A lysine stands out from one helix of the target, a YCII-related domain-containing protein from Gammaproteobacteria, with acidic and hydrophobic side chains around it. Our starting design is a 78-residue helical minibinder.

Target: MLHAVTLTYLRHEEDIARHLDAHKQWLIRGFKEERIIFAGPLSNGSGGYILFHSDNSDSVHHFLKDDPFVEHNVVSVSLVSIEPALCSKDFPEKWSGESKAI

Starting binder: SVVSLTYEERRELIEEAYEKYKNGSEEEAFEYIYDYLLRRAKEKNPNGGELTEDQLIDVFMDAGYTLAKYRAYKRKQQ

Predicted structure:
């Protein structure tokens, strides 16, 4: 199961900047623990996106609570859980679930 | 973090990159920003000029954040 997380900034850039370093360390931990597939800033600058792989959304919610941006109310969180149905041929099988590669 | 820019420092970097590359490609502005952040990280590194893998990841993540803010700034100017 995949979990699409959108973080939307609630604070001014000075407040965001105060927590950015700790947020980056949390992201690194998520990648090293093989929780995060990819992450990146939204192109309009309003927030960030994180794609998780997990068997359940409770694990994702627990990990998100440790994000300094979430802890300090820098962002709002939107989480959508997805059962993969279709994927590109080169999409890694370890994250594709029962999806059909095309 | 070896690349901790203040709000003011990041704003100045973005404005400088825009003035230099506003009529060029986004890739040129990205390379300018990345080179700046990498140089800044090497200056602040307690181990001298060589960055660890985690520190390089930190630089790359900061560059992604900064480029998103650069794009927003560029749209406001146009």
């Amino acid at each position: 199961m995949l979990h699409a997380v959108t973080l939307t900034y609630l604070r001014h850039e000075e407040d965001i900047a105060r927590h950015l370093d700790a947020h980056k360390q949390w992201l690194i931990r998520g990648f090293k623990e093989e929780r995060i597939i990819f992450a990146g800033p939204l192109s309009n600058g309003s927030g960030g996106y994180i794609l998780f792989h997990s068997d359940n959304s409770d694990s994702v919610h627990h990990f998100l609570k440790d994000d300094p941006f979430v802890e300090h109310n820098v962002v709002s969180v939107s989480l959508v859980s997805i059962e993969p149905a279709l994927c590109s041929k080169d999409f890694p099988e370890k994250w594709s679930g029962e999806s059909k590669a095309i | 973090s070896v690349v901790s820019l203040t709000y003011e420092e990041r704003r100045e970097l973005i404005e400088e990159a825009y003035e230099k590359y506003k009529n060029g490609s986004e890739e040129e502005a990205f390379e300018y920003i990345y080179d700046y952040l990498l140089r800044r990280a090497k200056e602040k590194n307690p181990n001298g000029g060589e960055l660890t893998e985690d520190q390089l990841i930190d630089v790359f993540m900061d560059a992604g954040y900064t480029l998103a803010k650069y794009r927003a700034y560029k749209r406001k100017q146009q």

All structures here are computed, and every verdict on binding comes from those models, not from measurement.

That lysine is target K24. The binder's third helix lies across the site, while its opening loop and first helix reach target E13, E14 and D21. Each variant mutates the template, our best binder so far, and is compared with it. Residues belong to the binder unless marked as the target's.

## Variant 1

What do S to D at position 4 and K to M at position 69 do to affinity?

Prediction: They reduce it. The model cannot place the binder reliably. In the template, loop residue S4 hydrogen-bonds to target D21, which aspartate may repel. K69, in the third helix, forms a salt bridge with target E13 and a hydrogen bond to the target's G45 backbone; methionine can supply neither.

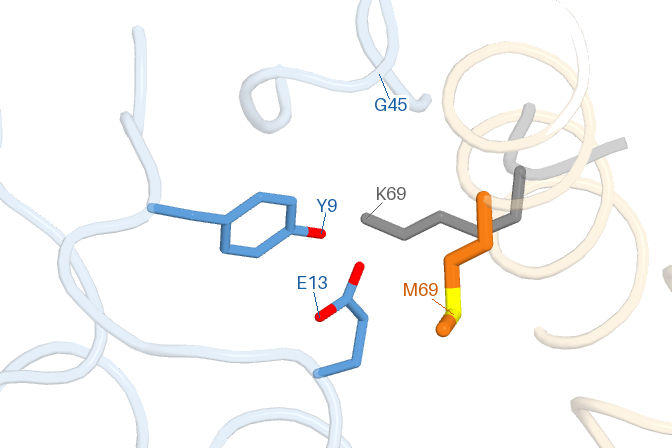
K to M at position 69 near target Y9, E13 and G45, with old side chains gray, new ones orange and target residues blue. The close-ups each come from a single predicted structure, whose polar contacts are dashed; only those that persist from model to model count as bonds in the text.

## Variant 2

Do Y to I at position 7 and D to N at position 54 compromise binding?

Prediction: Yes, binding suffers. No dependable arrangement emerges. Y7, in the first helix, rests against target E13 and E14, while D54, in the third, pairs with target K32. Losing either the ring or the charge could be responsible.

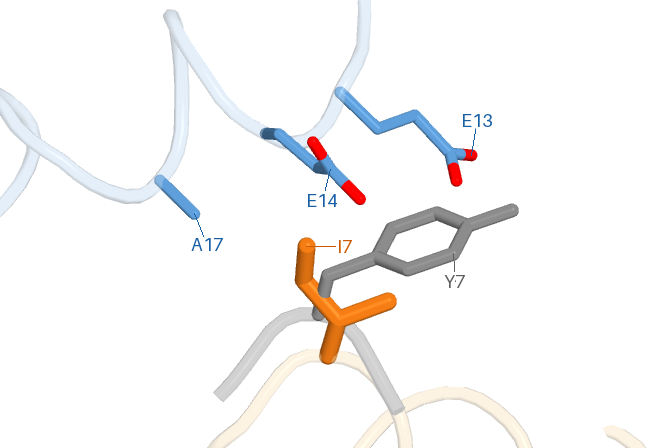
Y to I at position 7, near target E13, E14 and A17.

## Variant 3

Are V to L at position 3, E to A at position 12 and D to M at position 58 a gain or a loss?

Prediction: Seemingly a gain. Position 58, in the third helix, trades a salt bridge with target K24 for contact with target D21, K24, Q25 and I28. Neither L3 nor A12 holds a steady contact, so methionine's broad, flexible surface is the likeliest cause, though it is not tested alone. All three enter the template.

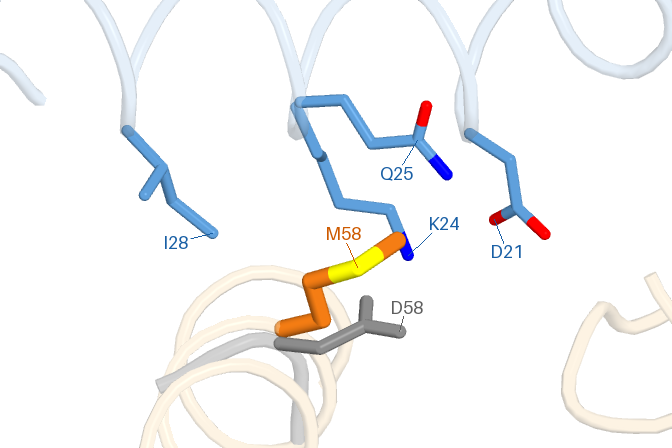
D to M at position 58, near target D21, K24, Q25 and I28.

## Variant 4

Are D to S at position 54, R to Y at position 71 and A to F at position 72 neutral for binding?

Prediction: No, they are strongly detrimental. The binder's placement becomes uncertain. Serine cannot keep the salt bridge to target K32. Late in the third helix, R71 and A72 only graze target S43 and N44, and two rings might crowd that loop.

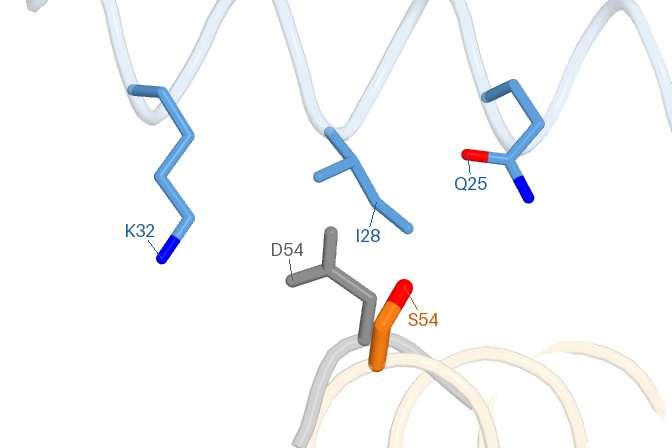
D to S at position 54, near target Q25, I28 and K32.

## Variant 5

Would M to H at position 61, K to L at position 69 and R to G at position 75 raise or lower binding?

Prediction: Lower it, most likely. All three third-helix positions give something up. H61 keeps target K24 and L27 but loses I28. L69 still touches target E13, without the salt bridge or the bond to target G45. G75 forfeits arginine's hydrogen bond to the target's N44 backbone.

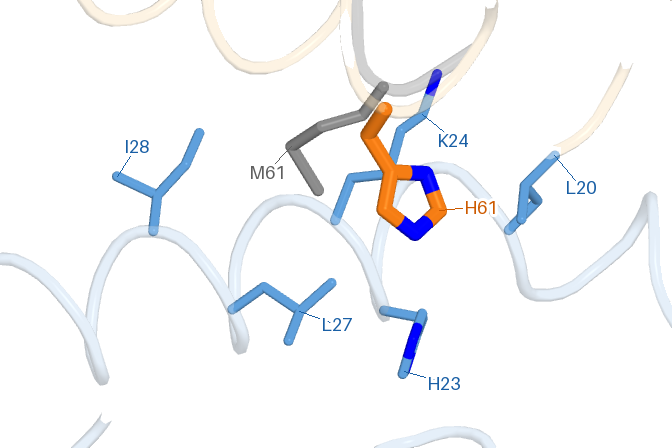
M to H at position 61, near target L20, H23, K24, L27 and I28.

## Variant 6

What does Y to F at position 7 do to affinity?

Prediction: It leaves it about the same. Phenylalanine lies against target E13 and E14 as tyrosine does, so the hydroxyl seems dispensable. The template keeps Y7.

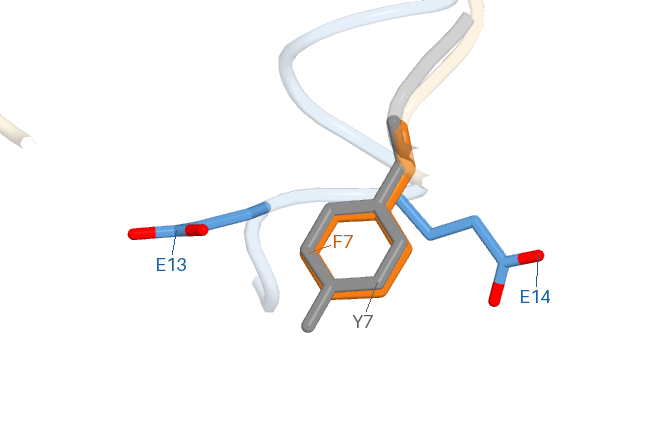
Y to F at position 7, near target E13 and E14.

## Variant 7

Do S to P at position 1, D to G at position 54 and K to F at position 69 compromise binding?

Prediction: Yes, severely. The model finds no convincing complex. These mutations remove side chains that bond to target D21, K32, E13 and G45, so the blame cannot be pinned on one.

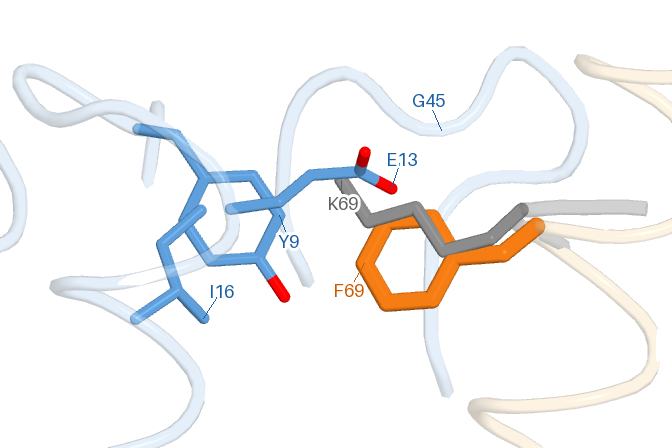
K to F at position 69, near target Y9, E13, I16 and G45.

## Variant 8

Are Y to F at positions 7 and 21 and Y to D at position 65 a gain or a loss?

Prediction: Seemingly a large loss. Docking is again unreliable. F7 alone is neutral, and Y21, in the first helix, has no lasting target contact. Suspicion falls on position 65 in the third helix, where a small charged group replaces a ring covering target Y9, I16 and L20.

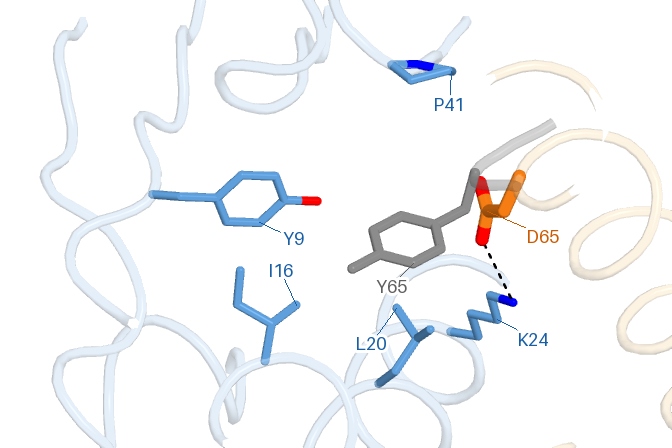
Y to D at position 65, near target Y9, I16, L20, K24 and P41.

## Variant 9

Are Y to F at position 7 and G to S at position 64 neutral for binding?

Prediction: No, they are beneficial. F7 keeps the same contacts and is neutral alone, which points to S64. Glycine hardly reaches target P41, whereas serine sits against it and may also steady the third helix. Both mutations are kept.

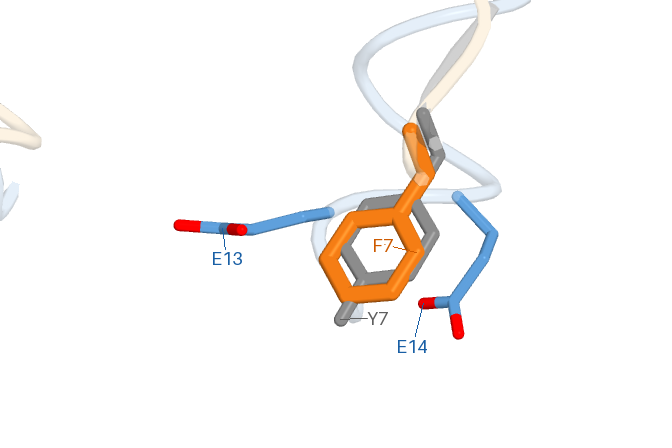
Y to F at position 7, beside target E13 and E14.

## Variant 10

Would K to Q at position 69 and A to K at position 72 raise or lower binding?

Prediction: Raise it, most likely. Q69 gives up target E13 but preserves the hydrogen bond to the target's G45 backbone. K72 only brushes target E13 and N44, though its charge may compensate. E8 also approaches the like-charged target E14, so the contacts do not fully explain the gain. Both mutations carry forward.

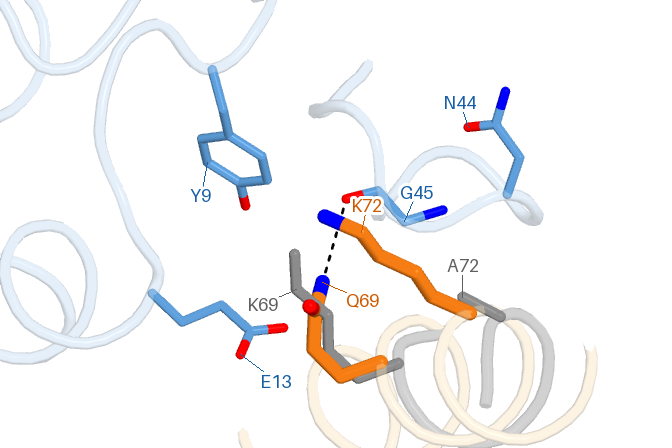
K to Q at position 69 and A to K at position 72, near target Y9, E13, N44 and G45.

## Variant 11

What does Y to E at position 36 do to affinity?

Prediction: It leaves it essentially alone. Neither side chain at this second-helix position engages the target. The hydrogen bond from S4 to target D21 disappears without evident cost. The template stays.

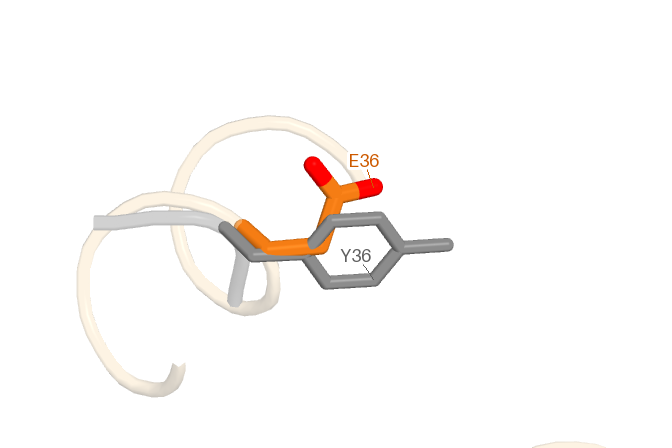
Y to E at position 36, with no target residue close enough to draw.

## Variant 12

Do Y to D at position 65, A to N at position 68 and Q to A at position 69 compromise binding?

Prediction: Yes, badly. D65 gains a salt bridge with target K24 but abandons target Y9, I16 and L20. N68 still meets target P41, while S64 loses it, and A69 cannot bond to target G45. One new ion pair apparently cannot repay these losses.

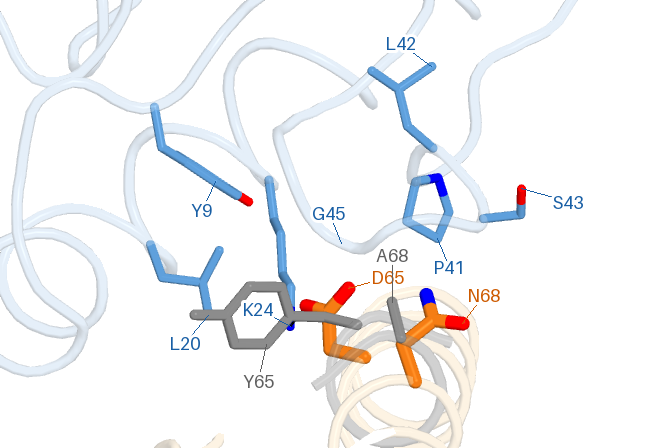
Y to D at position 65 and A to N at position 68, near target Y9, L20, K24, P41, L42, S43 and G45.

## Variant 13

Is D to S at position 62 a gain or a loss?

Prediction: Seemingly a loss. D62, in the third helix, forms a salt bridge with target K24, which serine scarcely reaches. This lone mutation suggests that the lysine's remaining acidic partner matters.

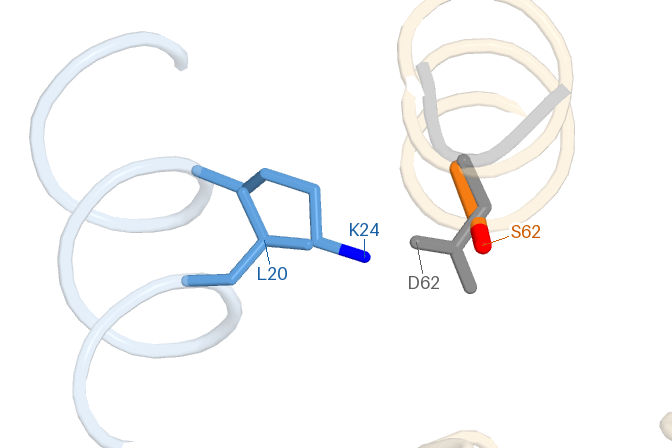
D to S at position 62, near target L20 and K24.

## Variant 14

Are F to R at position 7 and Y to F at position 65 neutral for binding?

Prediction: No, they are detrimental. R7 touches target E13 and gains a salt bridge with target E14, while F65 retains target Y9, I16 and L20. The contacts leave this loss unexplained.

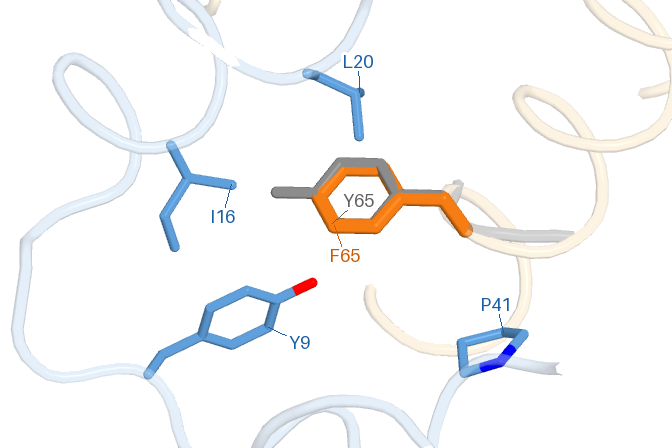
Y to F at position 65, near target Y9, I16, L20 and P41.

## Variant 15

Would S to N at position 1 and R to S at position 71 raise or lower binding?

Prediction: Neither; binding likely stays about level. N1 loses the hydrogen bond to target D21, and S71 has less contact with target S43. These peripheral contacts appear to matter little. The template stays.

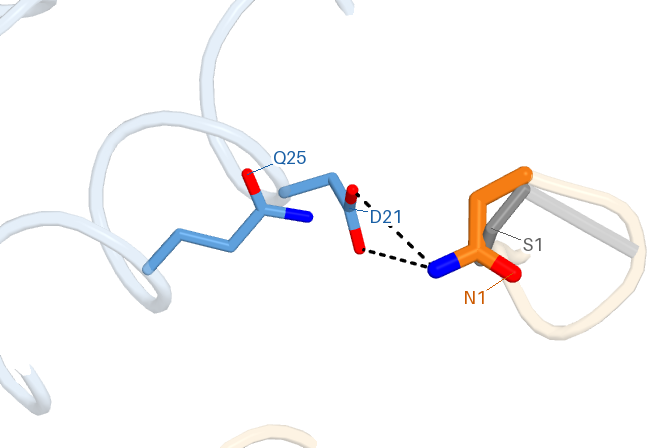
S to N at position 1, near target D21 and Q25.

## Variant 16

What does R to Y at position 10 do to affinity?

Prediction: It raises it. Arginine in the first helix only skims target L20, whereas tyrosine settles onto target A17 and L20. Covering this hydrophobic patch plausibly outweighs small losses elsewhere, including the contact of Y65 with target Y9. The mutation is kept.

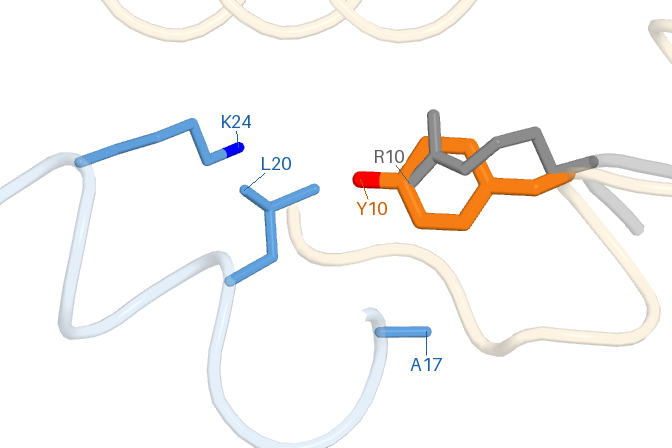
R to Y at position 10, near target A17, L20 and K24.

## What the target wants

Variant 16 is the best overall, with a confidently modelled interface and predicted binding far better than the start. It carries L3, F7, Y10, A12, M58, S64, Q69 and K72, which here forms a salt bridge with target E13.

Final binder: SVLSLTFEEYRALIEEAYEKYKNGSEEEAFEYIYDYLLRRAKEKNPNGGELTEDQLIMVFMDASYTLAQYRKYKRKQQ

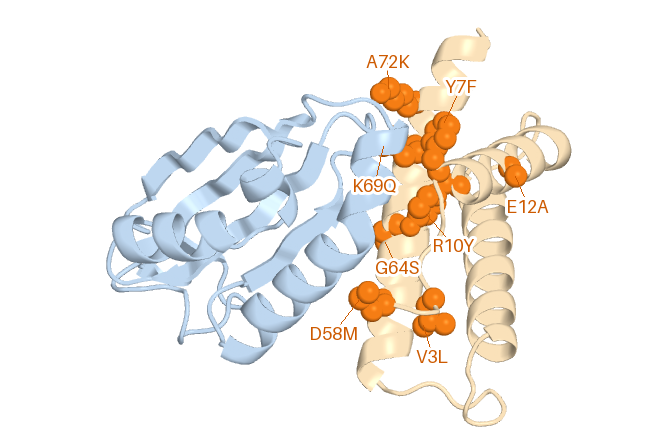
The final complex, with the target pale blue, the binder pale orange and side chains that differ from the start as orange spheres.

The predictions favor a hydrophobic center: I57, M58 and M61 over target I28 and its neighbors, and aromatic rings at positions 10 and 65 over target I16, A17 and L20. Small residues at 64 and 68 fit against target P41, and either Y or F suits position 7.

Around that center, they favor an acid at 62 for target K24 and, less certainly because they change only alongside other positions, an acid at 54 for target K32, a lysine near target E13, and hydrogen-bond donors at 69 and 75 for the target's loop backbone. They disfavor aspartate at 65, nonpolar residues at 69, and giving up a ring merely to gain a salt bridge.